Interviewer: The target is a bacterial TonB-dependent receptor plug domain-containing protein: MRIATPLLALLITACATAGGTGSSRDPSVLTQEEIVEANQLNVLDLIRSDRPHWLRIRGSTSLTQEPEIRVYLDGVHAGGVEMLADIATINVEEIHYYDARQAQYRFGVGHVQGAIEVITKRD

The starting nanobody, numbered sequentially along its chain, is: QVQLVESGGGLVQPGGSLRLSCAASGFTSRVNPNGWYRQAPGKQRELVARFLNENMRIYADSVKGRFTISGDNAKNTVYLQMNSLKPEDTAVYYCNAIKRPRRPGPRYDPYWGQGTQVTVSS

Structure prediction before any mutation:
Amino acid sequence: MRIATPLLALLITACATAGGTGSSRDPSVLTQEEIVEANQLNVLDLIRSDRPHWLRIRGSTSLTQEPEIRVYLDGVHAGGVEMLADIATINVEEIHYYDARQAQYRFGVGHVQGAIEVITKRD
Amino acid sequence: QVQLVESGGGLVQPGGSLRLSCAASGFTSRVNPNGWYRQAPGKQRELVARFLNENMRIYADSVKGRFTISGDNAKNTVYLQMNSLKPEDTAVYYCNAIKRPRRPGPRYDPYWGQGTQVTVSS
């Protein structure tokens, strides 16, 4: 007496392309998780380590003033890139980058080098 | 509605000192003043100092070592002690508070006072 139900040898070759899943994050945002994982003490060092292209100066020159990346702290202009060194990462929720076009749309004219917005944690 | 009221501005000689105060009124303790900005004639408003918490204060380079921000949470008040004043410190000084969002988002509700004039004249 034979039961002719051959087996379902199912190979679950789930393609474990290891290492590809964590890299699909938004390149214009440093999330809380990424900030913690980077383990840098201040925002400037964090950006230099994880997003160095955000700090690159592009194109045009001024005859009397150098163009700068504008830094925003909780939606209010706070200075240039150098002030990011004064912001401890433990106080930061997210960091956003805006290129010149995006920064003009969000913050208005005068953002030829783009902008960096630091959003602080709630108490 | 929330009102931020600055006080303590005035005319002072170079090298002198002033202490600015900013108090929030007409609102709960969820809107605390925590920043000072200034605007000189013909210039954009710029950060002077911001109080993030007990262990973190931010200053513009032009005022480091001369200005000190402090807060009194019980009074919903922020202070700016200005020492060694220079003519280039002449500006209208504005108190700032930001209502913190419960979640990150594209909107913030900044609150500004009417400003107090500081004039450093030789």

Designer: Every structure and binding outcome here is a computed prediction, with nothing measured.

Interviewer: What comes of P101S and Y108T, in the binder's CDR3 loop?

Designer: P101's backbone hydrogen-bonds to target R122, and Y108 rests against target D74 and G75. The design is predicted to bind about as well, so the start remains the running best. S101 has no stable partner, while T108 hydrogen-bonds to D74's backbone, perhaps offsetting that loss.

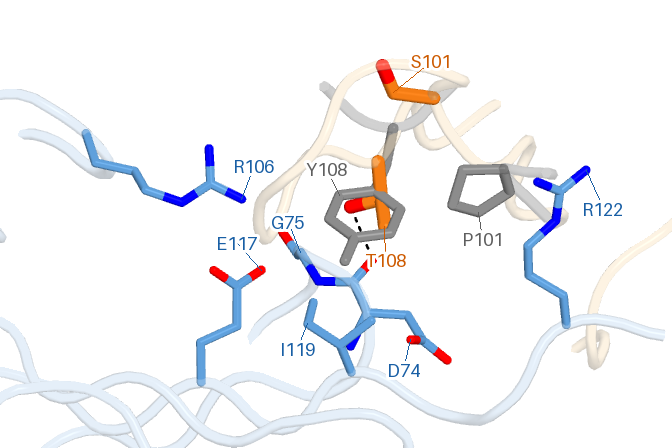
Y108T and P101S near target D74, G75 and R122, with old side chains gray, new ones orange and target residues blue. Here and below, any dashes link polar atoms that lie close in one sampled model; only those that persist from model to model count as bonds in the text.

Interviewer: And R30L with Y108F?

Designer: R30, in CDR1, has no lasting target contact, and Y108 lies on target D74 and G75. Predicted binding is essentially unchanged, and neither change is kept. Neither new residue holds a contact, suggesting the tyrosine contributes little here.

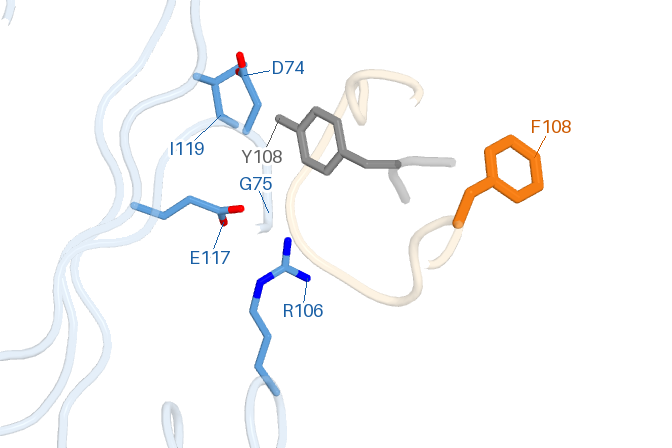
Y108F near target D74, G75 and I119.

Interviewer: What about I58P and R102Y?

Designer: I58, in CDR2, meets target M83 and I87, while R102 leans on target R122. This design is predicted to bind worse and is dropped. Its placement is uncertain, so I can't identify new contacts. Proline might distort the backbone beside that hydrophobic patch, but either change could be responsible.

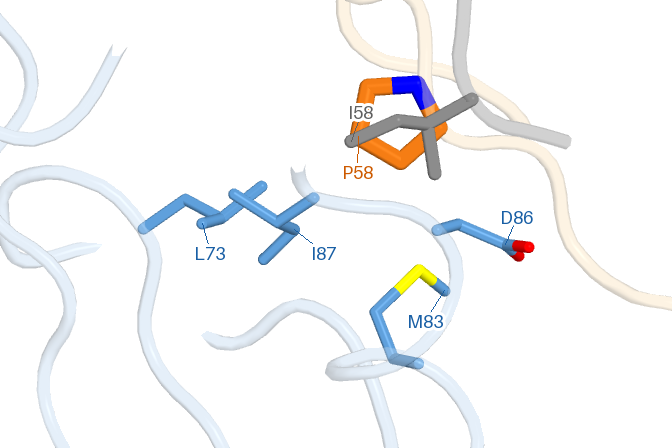
I58P near target M83, D86 and I87.

Interviewer: How do N53D, I98Y and P106M fare together?

Designer: N53 hydrogen-bonds to target N91, I98 touches target V76, and P106's backbone hydrogen-bonds to target R106. The trio is predicted to bind worse than the start, with no reliable binding geometry. Tyrosine may be too bulky beside V76, though its effect isn't isolated.

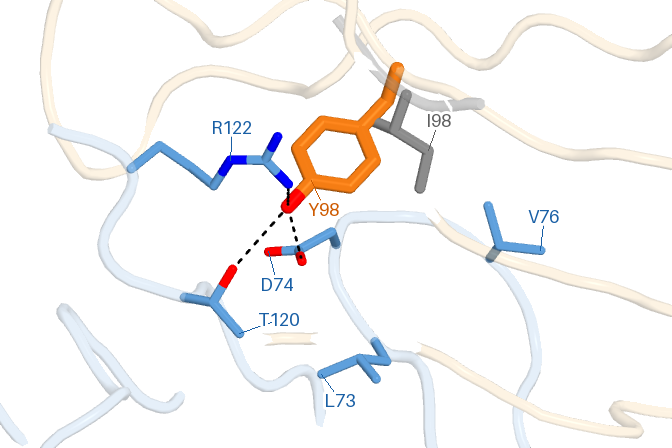
I98Y near target D74 and V76.

Interviewer: Suppose the changes are N53I and P106W?

Designer: These replace the same hydrogen-bonding partners of target N91 and R106. Again the design is predicted to bind worse, and its position is unresolved. Isoleucine cannot make asparagine's side-chain hydrogen bond, which may matter, as may tryptophan's bulk.

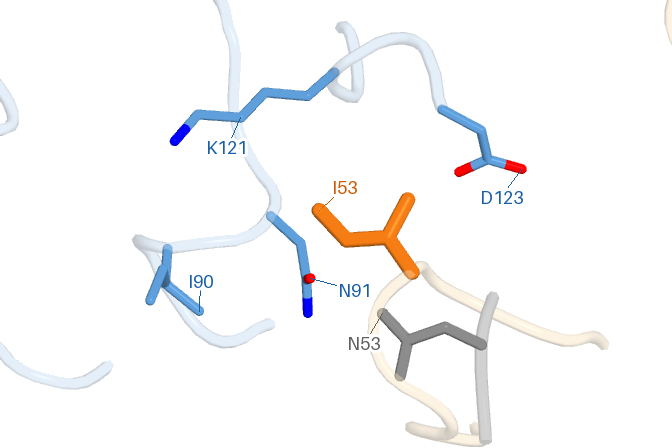
N53I near target N91, with the variant laid onto the earlier design's pose.

Interviewer: What do R30W and M56V do?

Designer: R30 has no regular partner, while M56 lies against target I87 and N91. The prediction is about level, so the start stays. W30 remains unengaged, and the shorter V56 reaches only N91. Binder R50 gains a hydrogen bond to the target backbone and binder Y37 loses one, possibly an even trade.

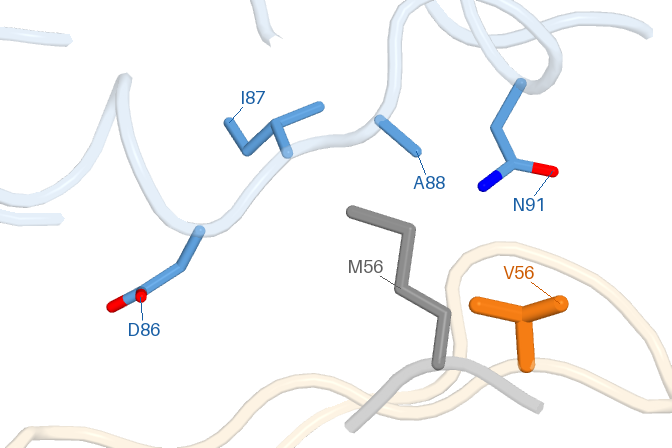
M56V near target I87 and N91.

Interviewer: How about R100L, R102E and Y108M?

Designer: R100 forms a salt bridge with target D123 and a hydrogen bond to target K121's backbone. Both arginines touch target R122, and Y108 covers target D74 and G75. The design is predicted to bind worse, without a dependable pose. Losing R100's polar interactions is one plausible cause.

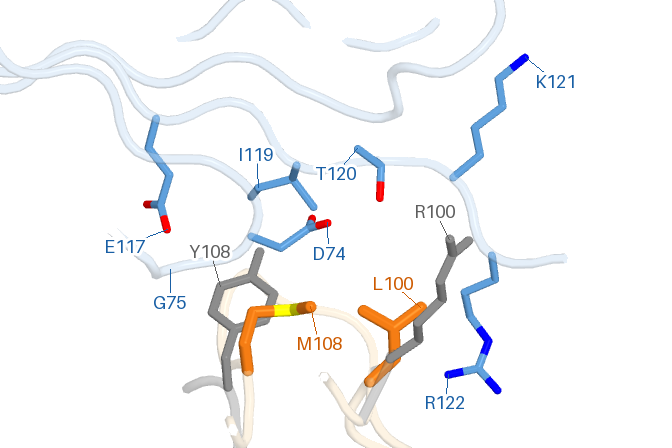
R100L and Y108M near target D74, K121 and R122, overlaid on the earlier design's pose.

Interviewer: And M56Y with P110R?

Designer: M56 contacts target I87 and N91, whereas P110 has no consistent contact. This pair is predicted to bind worse, leaving the start as the running best. The modelled complex is too uncertain to explain why.

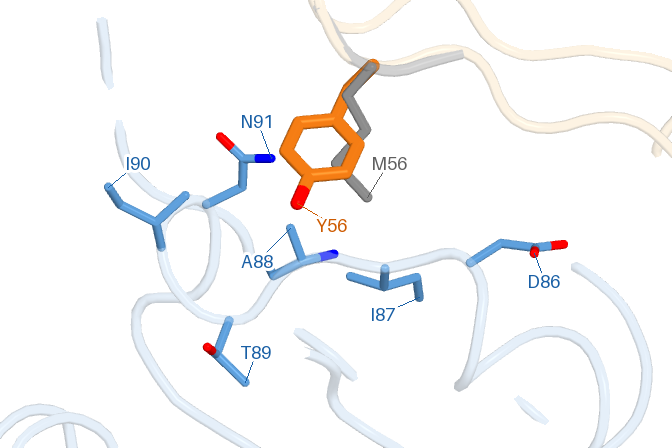
M56Y near target I87 and N91, superimposed on the earlier design's pose.

Interviewer: What happens with P106R and Y108F?

Designer: Binder P106 hydrogen-bonds through its backbone to target R106, and Y108 sits on target D74 and G75. The design is predicted to bind far better and becomes the running best. F108 keeps both contacts and adds target I119, a good hydrophobic partner, while the new arginine only grazes target R106. Y108F brought no gain alongside R30L, so I infer that replacing the proline matters, perhaps by letting the loop seat the ring.

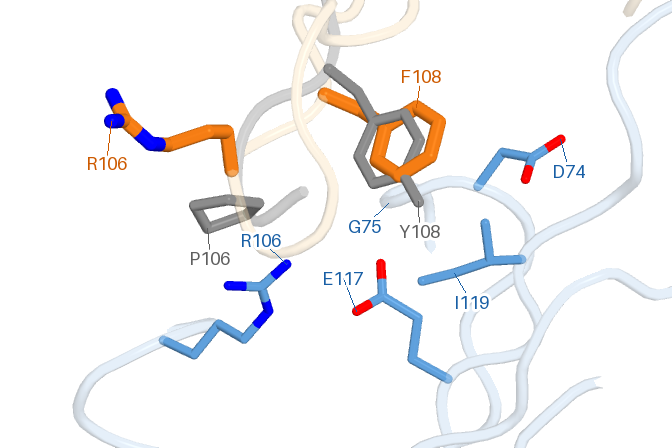
Y108F and P106R near target D74, G75, R106 and I119.

Interviewer: From there, what about R100H and F108W?

Designer: R100 now makes a salt bridge with target D74, hydrogen-bonds to target T120 and lies along target R122. F108 covers target D74, G75 and I119. The design is predicted to bind far worse, cannot be placed reliably, and is discarded. Histidine probably lacks the reach and charge for D74, and tryptophan may crowd its site.

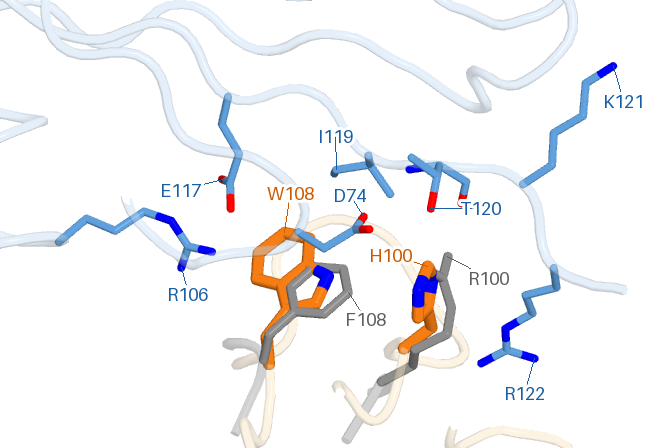
R100H and F108W near target D74, I119 and T120.

Interviewer: What follows from Y59R and I98N?

Designer: Y59 skims target M83 and D86, and I98 presses against target D74 and V76. The result is predicted to bind worse than the running best. R59 finds no stable partner, while N98 keeps V76 and hydrogen-bonds to D74's backbone. That bond may not repay burying a polar group, though Y59R could also contribute.

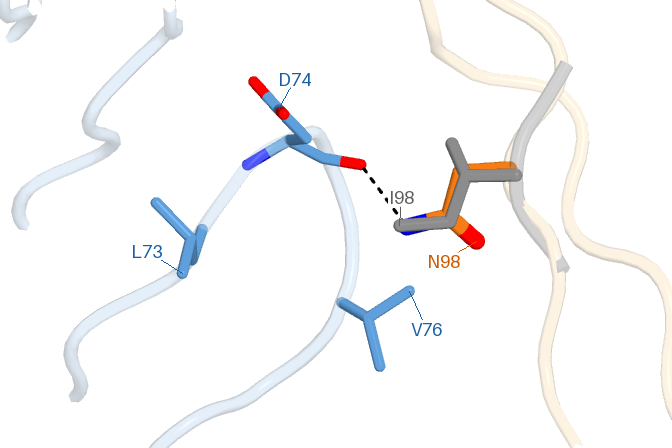
I98N near target L73, D74 and V76.

Interviewer: And R100Y with G105S?

Designer: R100 engages target D74, T120 and R122, while G105 brushes target R106. This design is predicted to bind far worse. Y100 hydrogen-bonds to D74 and touches R122, but the salt bridge and T120 bonds disappear, as does binder P101's bond to R122. S105 holds no contact. Binder R106 gains target E94 and H96, apparently too little to compensate.

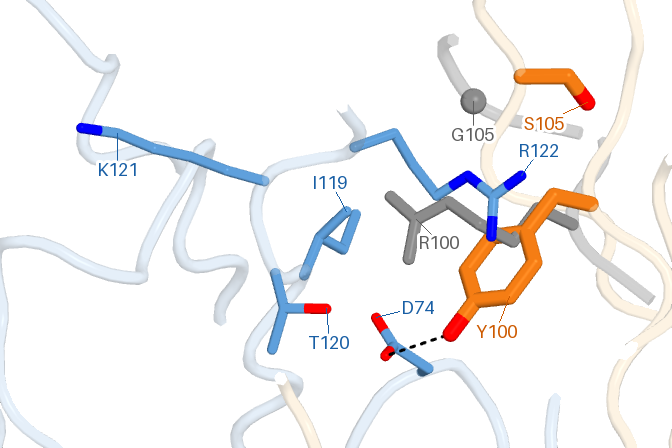
R100Y and G105S near target D74, T120 and R122.

Interviewer: In CDR2, how do L52I and I58L fare?

Designer: L52 touches target L73 and T120, and I58 now touches only target M83. The pair is predicted to bind better, and both are carried forward. I52 keeps the same partners, while L58 spans target M83, D86 and I87. Leucine's branching may fit this patch more closely, although the changes aren't tested separately.

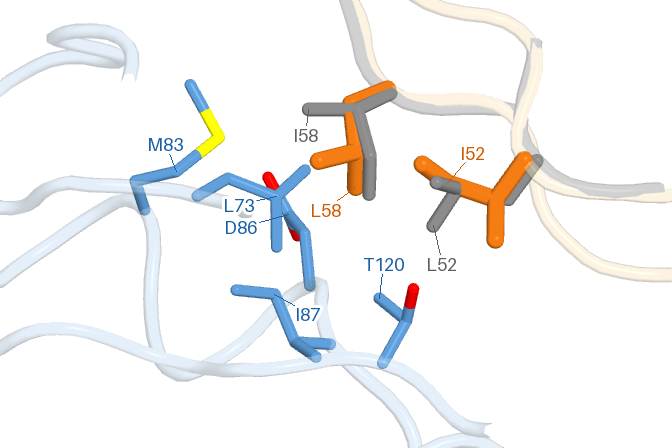
I58L and L52I near target L73, M83, I87 and T120.

Interviewer: What about M56L and I98T?

Designer: M56 rests on target I87 and N91, and I98 on target D74 and V76. Predicted binding is much the same, so the running best stands. L56 preserves methionine's contacts, and T98 scarcely reaches its neighbours, suggesting close packing at 98 is dispensable.

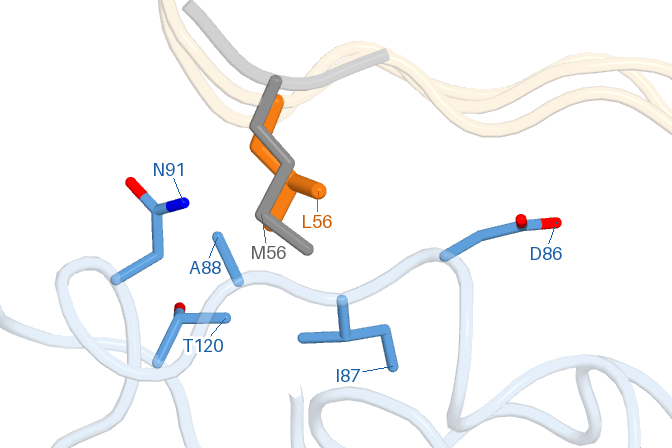
M56L near target I87 and N91.

Interviewer: What do R50Y, L58Y and R100I give?

Designer: On the target, R50 touches L73, L58 spans M83, D86 and I87, and R100 engages D74, T120 and R122. The design is predicted to bind far worse, and the binder shifts. Y50 adds hydrogen bonds to D74 and R122, but Y58 loses I87 and I100 retains only R122. Losing arginine's network at 100 again seems a likely contributor.

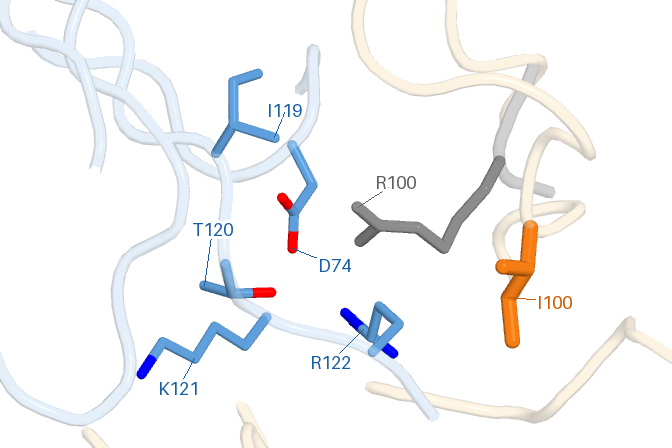
R100I near target D74, T120 and R122.

Interviewer: And I52A with F108E?

Designer: I52 sits against target L73 and T120, and F108 against target D74, G75 and I119. This pair is predicted to bind far worse, with no trustworthy placement. Alanine probably leaves a gap, and glutamate would put negative charge beside D74; either could hurt.

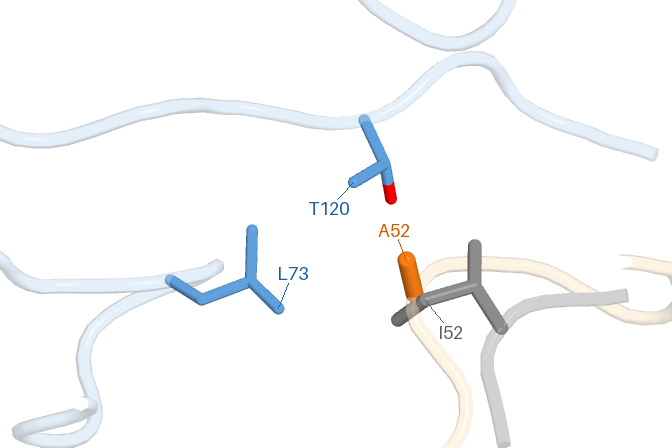
I52A near target L73 and T120.

Interviewer: How do L58V and P101D compare with the running best?

Designer: L58 covers target M83, D86 and I87, and P101's backbone bonds to target R122. The design is predicted to bind worse, so neither change stays. V58 reaches only M83, and D101 has no lasting contact. Since an earlier design with serine at 101 tolerated losing that bond, I suspect the shorter valine or the added charge.

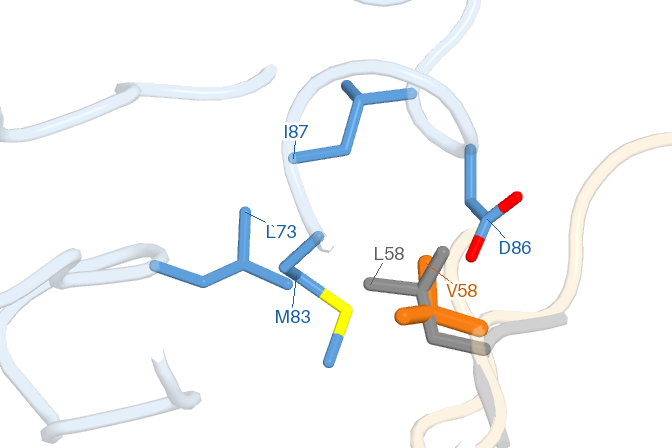
L58V near target M83, D86 and I87.

Interviewer: What happens with N32Q, N96M and I98T?

Designer: N32 has no stable target contact, N96 just grazes target V76, and I98 lies on target D74 and V76. The design is predicted to bind better, and all three changes are kept. M96 settles against V76, T98 makes only glancing contact, and Q32 stays unengaged. Binder R50 also gains a hydrogen bond to target L73's backbone. I98T brought no gain alongside M56L, so methionine's hydrophobic contact is a plausible cause, though it isn't isolated.

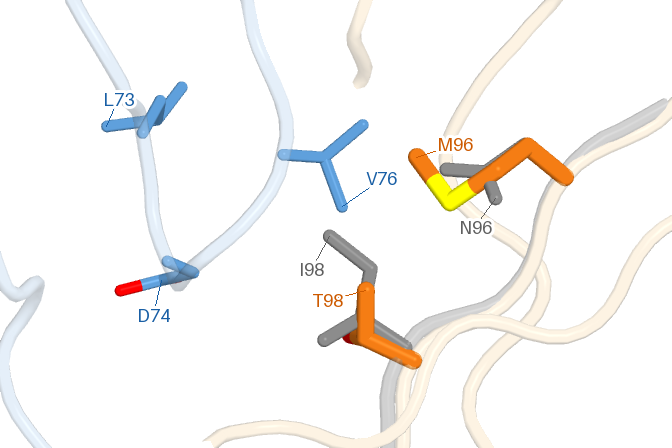
I98T and N96M near target L73, D74 and V76.

Interviewer: Which design is best overall?

Designer: That one, which is predicted to bind far better than the start and has a confidently modelled interface. It carries N32Q, L52I, I58L, N96M, I98T, P106R and Y108F: QVQLVESGGGLVQPGGSLRLSCAASGFTSRVQPNGWYRQAPGKQRELVARFINENMRLYADSVKGRFTISGDNAKNTVYLQMNSLKPEDTAVYYCMATKRPRRPGRRFDPYWGQGTQVTVSS

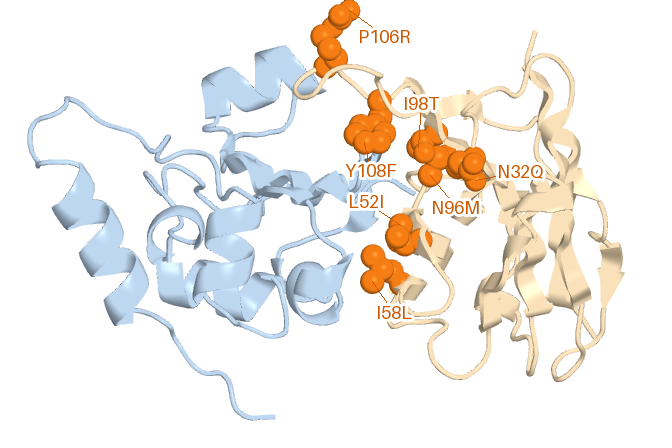
The whole final complex, with the target pale blue, the binder pale orange and side chains that differ from the start as orange spheres.

Interviewer: What does this target want from a binder?

Designer: The predictions favor hydrophobic contacts around a charged anchor. That anchor is binder R100, which pairs with target D74 and hydrogen-bonds to target T120 and K121. They favor phenylalanine at 108, together with arginine at 106, with the ring over target D74, G75 and I119. In CDR2, they favor aliphatic side chains: isoleucine at 52 for target L73 and T120, methionine or leucine at 56 for target I87 and N91, and leucine at 58 for target M83, D86 and I87. Binder Y37, M96 and W112 surround target V76, while binder K64 forms a salt bridge with target D86.

The predictions argue against replacing R100, shrinking 52 or 58, putting proline or tyrosine at 58, or placing glutamate or tryptophan at 108. Each warning comes from a design with several changes, so the blame on any one remains an inference.